The target was a bacterial alpha/beta hydrolase.

Target sequence: MRNAVKERSLFLESGEIRLEALFAELQGARGAVITHPHPLYGGDMHNSVVEAAVSAYRESGISTLRFNFQGVGRSGGAFDQGLGERANVLSAVKSMSDSGRDKIDLVGYSFGAWVNAGCLQMKPAVDRMVFISPPVTVLDFSFMQSAPSLKLVVIGSNDAYAPPEVIRKMIKLWKPAARLEVIEGADHFYQGYLDRVRDILKDFLVQTSCRA

Starting minibinder sequence: NMEEVMKEILEKMSKMPKEKAELLLRYFLDEADPEKRRKALEYLKENLGKMPEMVREIAEELIEEFEKMM

Predicted structure:
Amino acid sequence: MRNAVKERSLFLESGEIRLEALFAELQGARGAVITHPHPLYGGDMHNSVVEAAVSAYRESGISTLRFNFQGVGRSGGAFDQGLGERANVLSAVKSMSDSGRDKIDLVGYSFGAWVNAGCLQMKPAVDRMVFISPPVTVLDFSFMQSAPSLKLVVIGSNDAYAPPEVIRKMIKLWKPAARLEVIEGADHFYQGYLDRVRDILKDFLVQTSCRA
Amino acid sequence: NMEEVMKEILEKMSKMPKEKAELLLRYFLDEADPEKRRKALEYLKENLGKMPEMVREIAEELIEEFEKMM
Repeated sequence: MRNAVKERSLFLESGEIRLEALFAELQGARGAVITHPHPLYGGDMHNSVVEAAVSAYRESGISTLRFNFQGVGRSGGAFDQGLGERANVLSAVKSMSDSGRDKIDLVGYSFGAWVNAGCLQMKPAVDRMVFISPPVTVLDFSFMQSAPSLKLVVIGSNDAYAPPEVIRKMIKLWKPAARLEVIEGADHFYQGYLDRVRDILKDFLVQTSCRA
Repeated sequence: NMEEVMKEILEKMSKMPKEKAELLLRYFLDEADPEKRRKALEYLKENLGKMPEMVREIAEELIEEFEKMM
């Protein structure tokens, strides 16, 4: 596997605070901003699902930006139950846009997907959204009536927090044409299934990258 | 910081139906890394006597379940 492009450490400005981030710059107009799961129980930008998403995008030649939400790691501020974290996402999207990437994927895992969903009302400069295990049974997604930018939802068949039957109904409301991938046997954490997550993301990126 | 997080979660649980409260606590325990999960379980055990009955019943069940997985 060729991962010649290294991530470099930097800090994003987000209002009065700075956010710890890792950026991999590749050629091309597309970039991905990837958000991490719930920070209060160890979620951060090094989470294994976040890393699988970063790997899939980098291996597909797409620049990646992952960062720690406010109050996580070396990021300033404190946990704000997902509300202040929306501004963190907007700052990361702006940073990717300022780098010259004008087609931005916003990718979120679990809590990160929920924070990203909350950003939609703020009209972020995002081309596509990807949800990995949006925890619809425990976090409130009812504010999300329509999501034209939603392109892909990945879940495990055994995910109690993103059950397939519930997700299928919600996708019909959010974006009926969005691609849904259900990984048989996987739960919310994808232990033993990270390669499958990576492969699904890479396939999505191939299918949408050109008119071959 | 853990103590403040757990207090907030337990307070939210007391304001919702039992089934939803159980999913909420389970979700956070599931998402925790092993070290933080152990600390959260210890906090729950030390504070069982301060919890409303419904919240305590959930905590007792999840402590038993998650400690078997450790």

All structures and binding outcomes described here were computed, and none was tested by experiment.

The first step made three mutations in the starting binder: E8Y, Y27H and K36M. Glu8, in helix 1, had hydrogen-bonded to the target's Gln81, and Lys36, in helix 3, had rested against the target's Gly42. Tyr27, in helix 2, had lain against the target's Pro135, Val138 and Tyr161, with a hydrogen bond to Ser110 and a backbone hydrogen bond to Tyr161.

The variant was predicted to bind more weakly, so the starting design remained the current lead. No reliable bound arrangement emerged. The smaller, more polar histidine may have filled the space of Tyr27 poorly, but any of the three mutations could have been responsible.

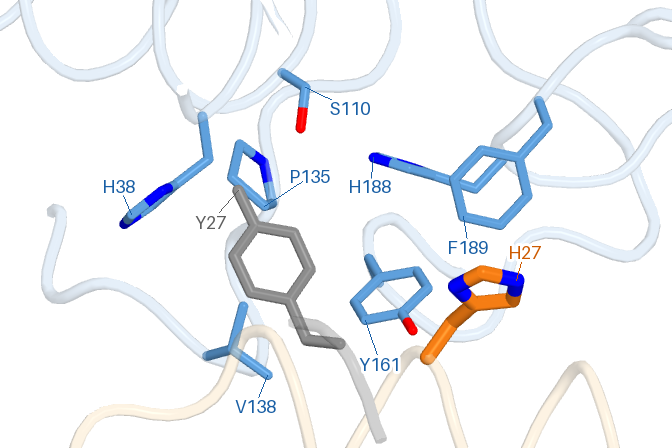
Y27H is shown with the old side chain in gray, the new one in orange and target residues, including Ser110, Val138 and Tyr161, in blue. The close-ups each come from a single predicted structure, whose polar contacts are dashed; the text goes by what most predictions agree on, which may be fewer bonds.

The second step, R26F, replaced a helix 2 arginine that had leaned on the target's Tyr161. Computed binding went down, and the mutation was dropped. The variant could not be placed on the target with confidence. An aromatic ring beside a tyrosine can look like a natural pairing, but a flexible, charged side chain may have been easier to accommodate here.

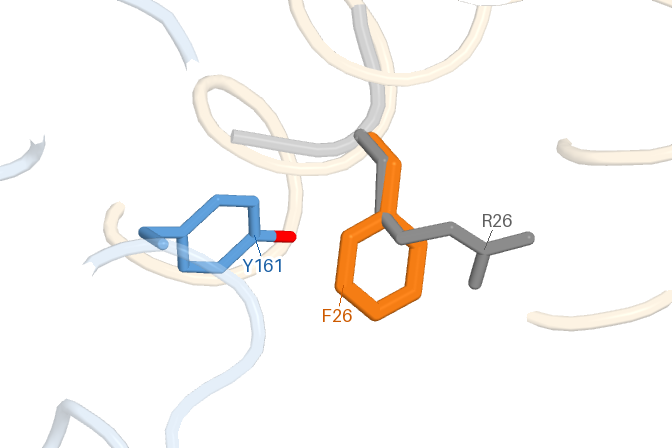
R26F is shown beside the target's Tyr161, with the variant laid onto the earlier design's pose.

Next came K12L, at a helix 1 lysine that had hydrogen-bonded to the target's Gln81. The predicted effect was negative, and Lys12 stayed. The new contacts were uncertain, but a leucine side chain cannot donate a hydrogen bond, so losing the polar link to Gln81 was a plausible cause.

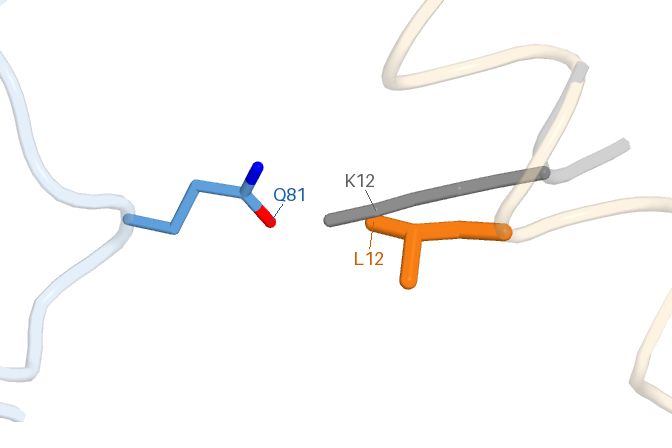
K12L is shown with the target's Gln81.

In the fourth step, E31Y changed a helix 2 glutamate that had hydrogen-bonded to the target's Ser110 and His188 and rested against Phe189. Predicted binding was about the same, and the current lead was kept. Tyr31 gave up those hydrogen bonds and instead lay against the target's Pro37, Tyr41, His188 and Phe189. Contact with these rings apparently made up for the lost polar interactions, which suggested that the site did not require an acid.

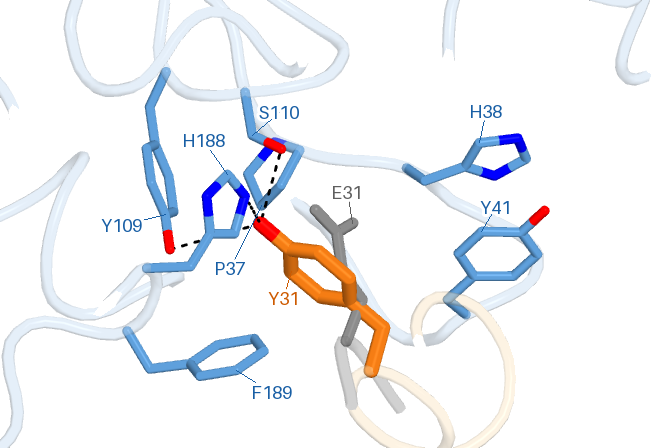
E31Y is shown among target residues including Pro37, Tyr41, Ser110, His188 and Phe189.

The fifth step, K36T, shortened the helix 3 side chain that had sat against the target's Gly42. Computed binding hardly moved, and the mutation was not retained. Thr36 only grazed the target's Leu40. Elsewhere, the binder's Glu31 settled against the target's His188, while the binder's Tyr27 lost its backbone hydrogen bond to the target's Tyr161. Either these shifts offset each other or the lysine had contributed little.

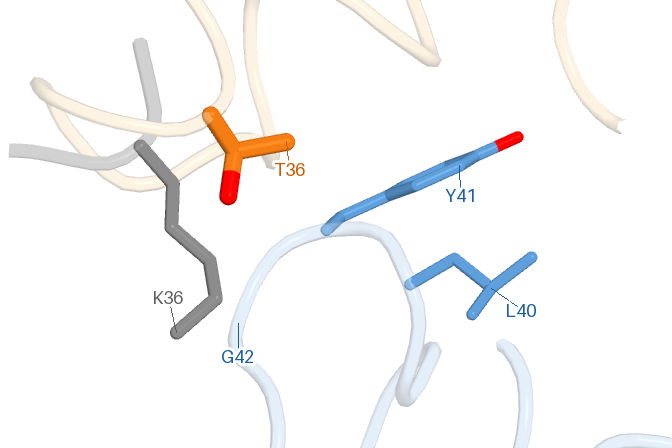
K36T is shown near the target's Leu40, Tyr41 and Gly42.

The sixth step combined M2R, E31L and K36Y. Met2, in helix 1, had made no lasting contact with the target. Glu31 had engaged the target's Ser110, His188 and Phe189, and Lys36 had touched its Gly42.

The predicted effect was roughly neutral, leaving the current lead in place. Arg2 likewise found no stable partner, Leu31 lay against the target's Tyr41 and Phe189, and Tyr36 also reached Tyr41. Nonpolar contact again seemed able to stand in for the glutamate's hydrogen bonds, although opposing effects among the mutations could not be excluded.

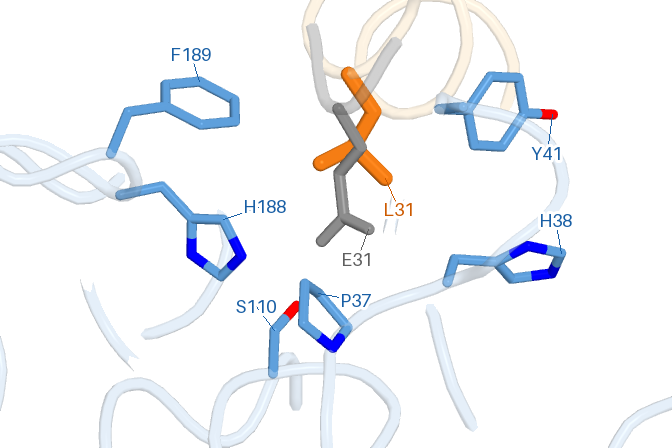
E31L is shown with target residues including Tyr41, Ser110, His188 and Phe189.

The seventh step paired Y27L with E31N in helix 2. Both old residues had hydrogen-bonded to the target's Ser110, with Tyr27 also covering its Pro135, Val138 and Tyr161, and Glu31 reaching its His188 and Phe189. The pair was computed to be unfavorable and was discarded. There was no dependable model of the complex. Since Glu31 had already been replaced without evident cost, loss of the ring at position 27 was the likelier cause, though asparagine may also have contributed.

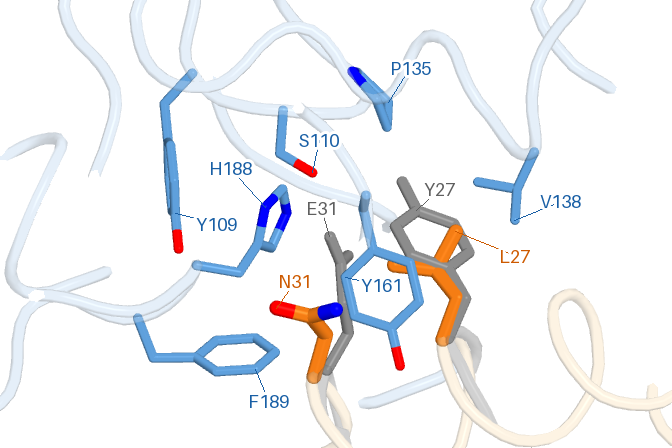
Y27L and E31N are laid onto the earlier design's pose, near target residues including Ser110, Val138, Tyr161 and His188.

In the eighth step, E8Q and K12G altered the helix 1 residues that had hydrogen-bonded to the target's Gln81. Together they were predicted to diminish binding, and neither was kept. The binder's position on the target became uncertain. Glycine has no side chain to offer Gln81 and tends to destabilize helices, so K12G was a reasonable suspect, in line with K12L. The share due to E8Q was unknown.

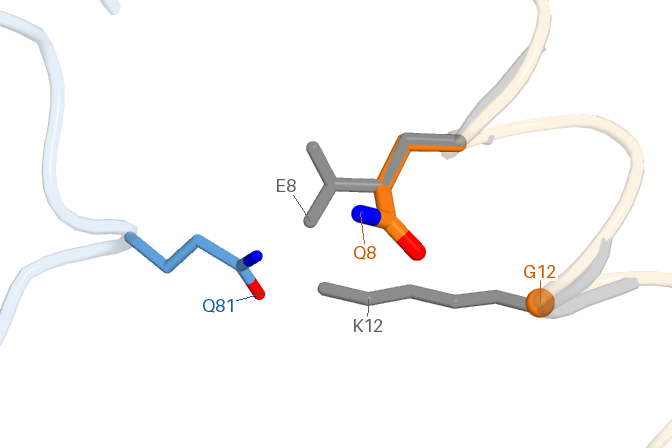
E8Q and K12G are shown by the target's Gln81, with the variant superimposed on the earlier design's pose.

The ninth step made M6L and Y27L. Met6, in helix 1, had only brushed the target's Tyr41, while Tyr27 had contacted its Ser110, Pro135, Val138 and Tyr161. Computed binding fell, so the starting design was still the current lead. No trustworthy contacts could be read from the model. Both variants carrying Leu27 had now lost ground, hinting that a branched aliphatic side chain could not replace a broad, flat ring, although Y27L was never tested alone.

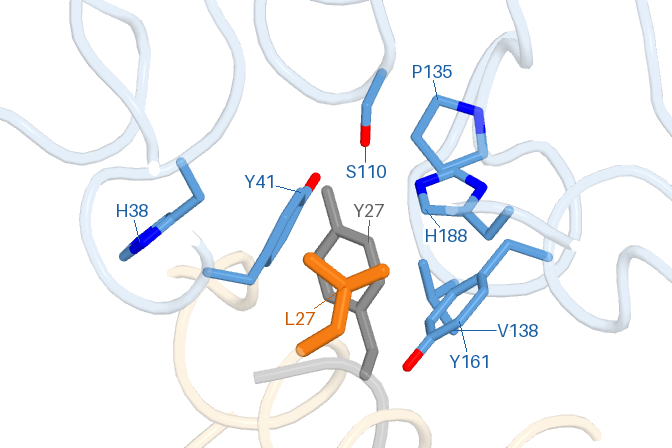
Y27L is shown among target residues including Ser110, Pro135, Val138 and Tyr161.

The tenth step brought together E31A and K36M. It removed the glutamate that had bonded to the target's Ser110 and His188 and touched Phe189, along with the lysine beside the target's Gly42.

This variant was predicted to bind more tightly and became the current lead. Ala31 sat against the target's Tyr41 and Phe189, and Met36 also met Tyr41. Burying a charge costs favorable interactions with water, so nonpolar side chains may have suited these aromatic surroundings, provided they fitted; the bulkier leucine and tyrosine of step six had brought no gain. Neither mutation could be credited alone. K36M had also been part of the first step, a reminder that a rejected combination does not rule out each member.

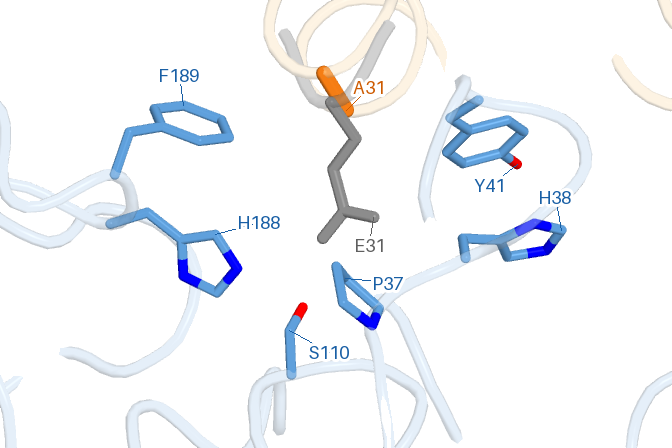
E31A is shown with nearby target residues, including Tyr41, Ser110, His188 and Phe189.

With Ala31 and Met36 carried forward, the eleventh step added L24I and D30Y in helix 2. Leu24 had made only glancing contact with the target's Val138, whereas Asp30 had hydrogen-bonded to its Tyr161 and rested on Phe189. Computed binding went down sharply, and both mutations were rejected. The complex was too uncertain to interpret directly, but replacing a short hydrogen-bonding acid with a large ring seemed more disruptive than exchanging leucine for its isomer.

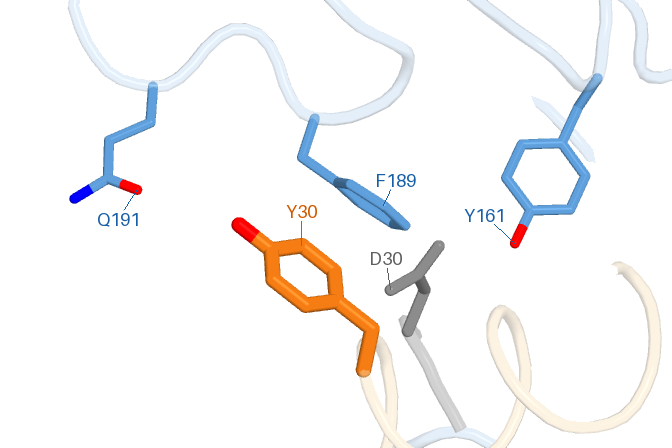
D30Y is shown with the target's Tyr161, Phe189 and Gln191.

The twelfth step made D30A alone, trimming the aspartate that had met the target's Tyr161 and Phe189. The predicted effect was strongly negative, and Asp30 was retained. No convincing bound position was found. Alanine is small and favors helices, so crowding or a disrupted helix was unlikely. The loss pointed instead to the carboxylate and its hydrogen bond to Tyr161.

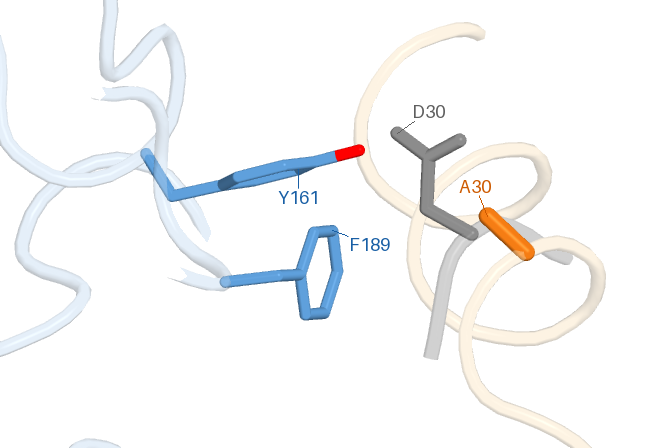
D30A is shown beside the target's Tyr161 and Phe189.

The thirteenth step introduced R26M and F28K, both in helix 2. In the current lead, Arg26 had only skimmed the target's Tyr161, and Phe28 had lain against its Tyr41. The variant was predicted to bind much more weakly and was set aside. Its contacts could not be assigned reliably. Placing a charged lysine in the largely nonpolar patch around Tyr41 may have been costly, though losing Arg26 could also have mattered, as R26F had suggested.

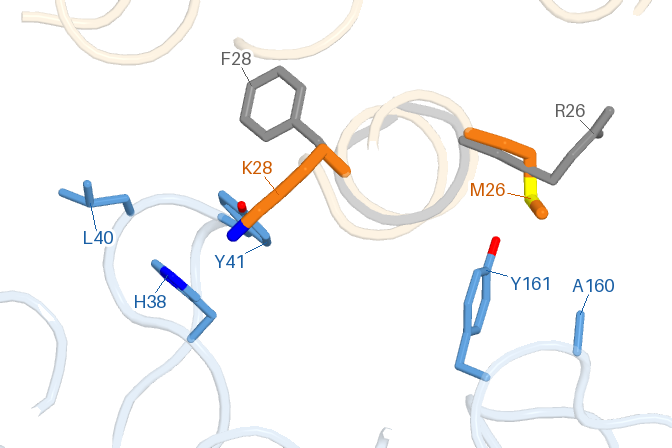
R26M and F28K are laid onto the earlier design's pose, with target residues including His38, Tyr41 and Tyr161.

In the fourteenth step, E8S shortened the glutamate bonded to the target's Gln81, and F28Y added a hydroxyl to the ring beside the target's Tyr41. The combination was computed to be unfavorable, and the current lead stood.

Ser8 still hydrogen-bonded to Gln81, while Tyr28 touched the target's His38 and Tyr41 and formed a hydrogen bond to His38. The binder's Ala32 gained contact with Tyr41, but its Tyr27 lost the backbone hydrogen bond to the target's Tyr161. These contacts did not clearly explain the decline, and an added hydrogen bond was evidently no guarantee of improvement.

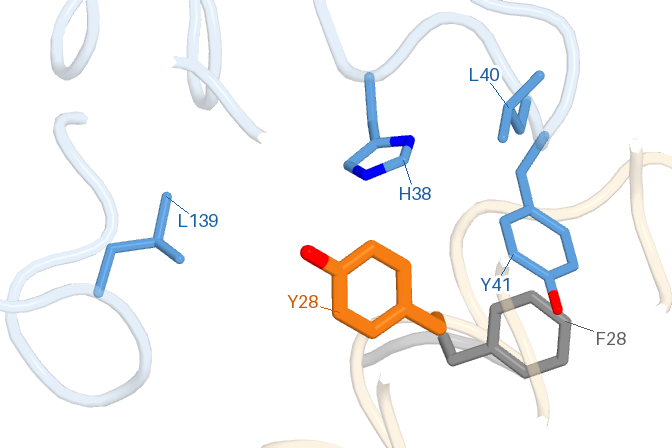
F28Y is shown with the target's His38, Leu40, Tyr41 and Leu139.

The fifteenth step, D30L, put a nonpolar side chain of similar shape in place of the aspartate that had contacted the target's Tyr161 and Phe189. It was predicted to diminish binding greatly and was not adopted. The model gave no secure placement. Aromatic, small and aliphatic replacements had now all accompanied large losses, supporting the inference that this position needed the aspartate's polar chemistry.

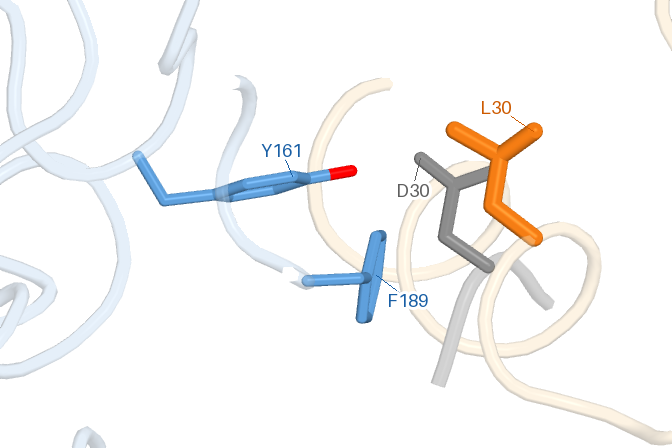
D30L is shown next to the target's Tyr161 and Phe189.

The sixteenth step, F28A, removed the helix 2 ring that had rested on the target's Tyr41. Computed binding went up, and Ala28 joined the current lead. The alanine still touched Tyr41, and the binder's Val5 regained a contact with that residue that it had made in the starting design. A small nonpolar side chain may have let the helices settle more closely around Tyr41. That reading also fitted the poorer results of the variants carrying lysine or tyrosine here.

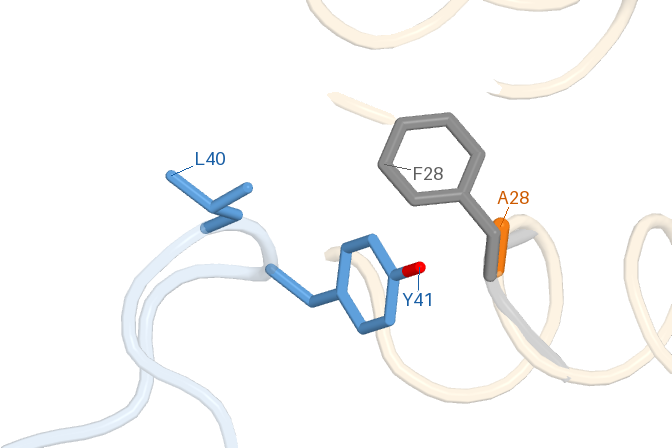
F28A is shown with the target's Leu40 and Tyr41.

The seventeenth step combined E22Y, Y27F and A32M. Glu22, in helix 2, had no consistent target contact, and Ala32, in the following loop, had only lightly touched the target's Tyr41. Tyr27 had lain against the target's Tyr41, Val138 and Tyr161, with a hydrogen bond to Ser110 and a backbone hydrogen bond to Tyr161.

The set was predicted to boost binding and became the current lead. Phe27 lost those hydrogen bonds but kept the packing and also reached the target's His188. Met32 pressed against Tyr41, Tyr22 found no regular partner, and the binder's Lys12 recovered its hydrogen bond to the target's Gln81. The ring at position 27 seemed to matter more than its hydroxyl, and methionine may have covered Tyr41 more fully, but the individual contributions were not separated.

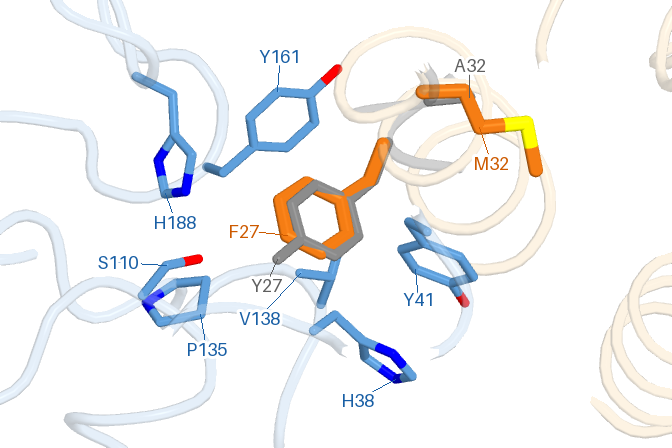
Y27F and A32M are shown among target residues including Tyr41, Ser110, Val138, Tyr161 and His188.

That design was the best overall. It carried E22Y, Y27F, F28A, E31A, A32M and K36M, had a confidently modelled interface, and was predicted to bind far more tightly than the starting binder.

Final sequence: NMEEVMKEILEKMSKMPKEKAYLLLRFALDAMDPEMRRKALEYLKENLGKMPEMVREIAEELIEEFEKMM

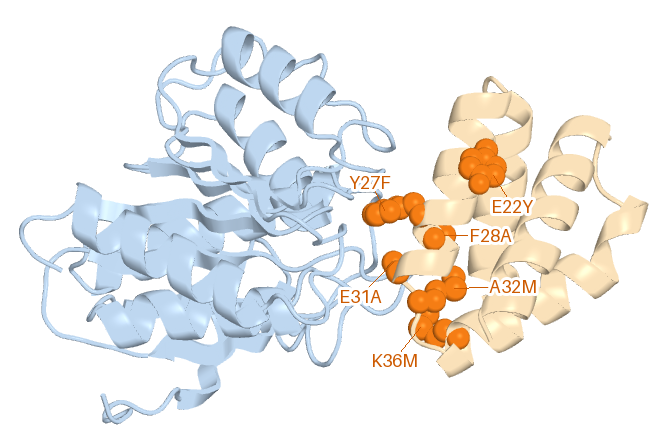
The whole final complex is shown with the target in pale blue, the binder in pale orange and the side chains that differ from the start as orange spheres.

The predictions favored a binder that surrounded the target's Tyr41 with nonpolar side chains: Val5 and Ile9 from helix 1, small alanines at positions 28 and 31, and flexible methionines at 32 and 36. They also favored a six-membered aromatic ring at binder position 27, lying against the target's Val138 and Tyr161, with no need for a hydrogen bond to Ser110. The polar contacts worth keeping were, above all, the binder's Asp30 with the target's Tyr161, and then the binder's Lys12, accompanied by Glu8, with the target's Gln81.

The clearest thing to avoid was replacing Asp30, followed by leucine at binder position 12 and phenylalanine at 26. Histidine or leucine at 27, lysine or tyrosine at 28 and glycine at 12 also accompanied weaker predicted binding, though only in combination with other mutations.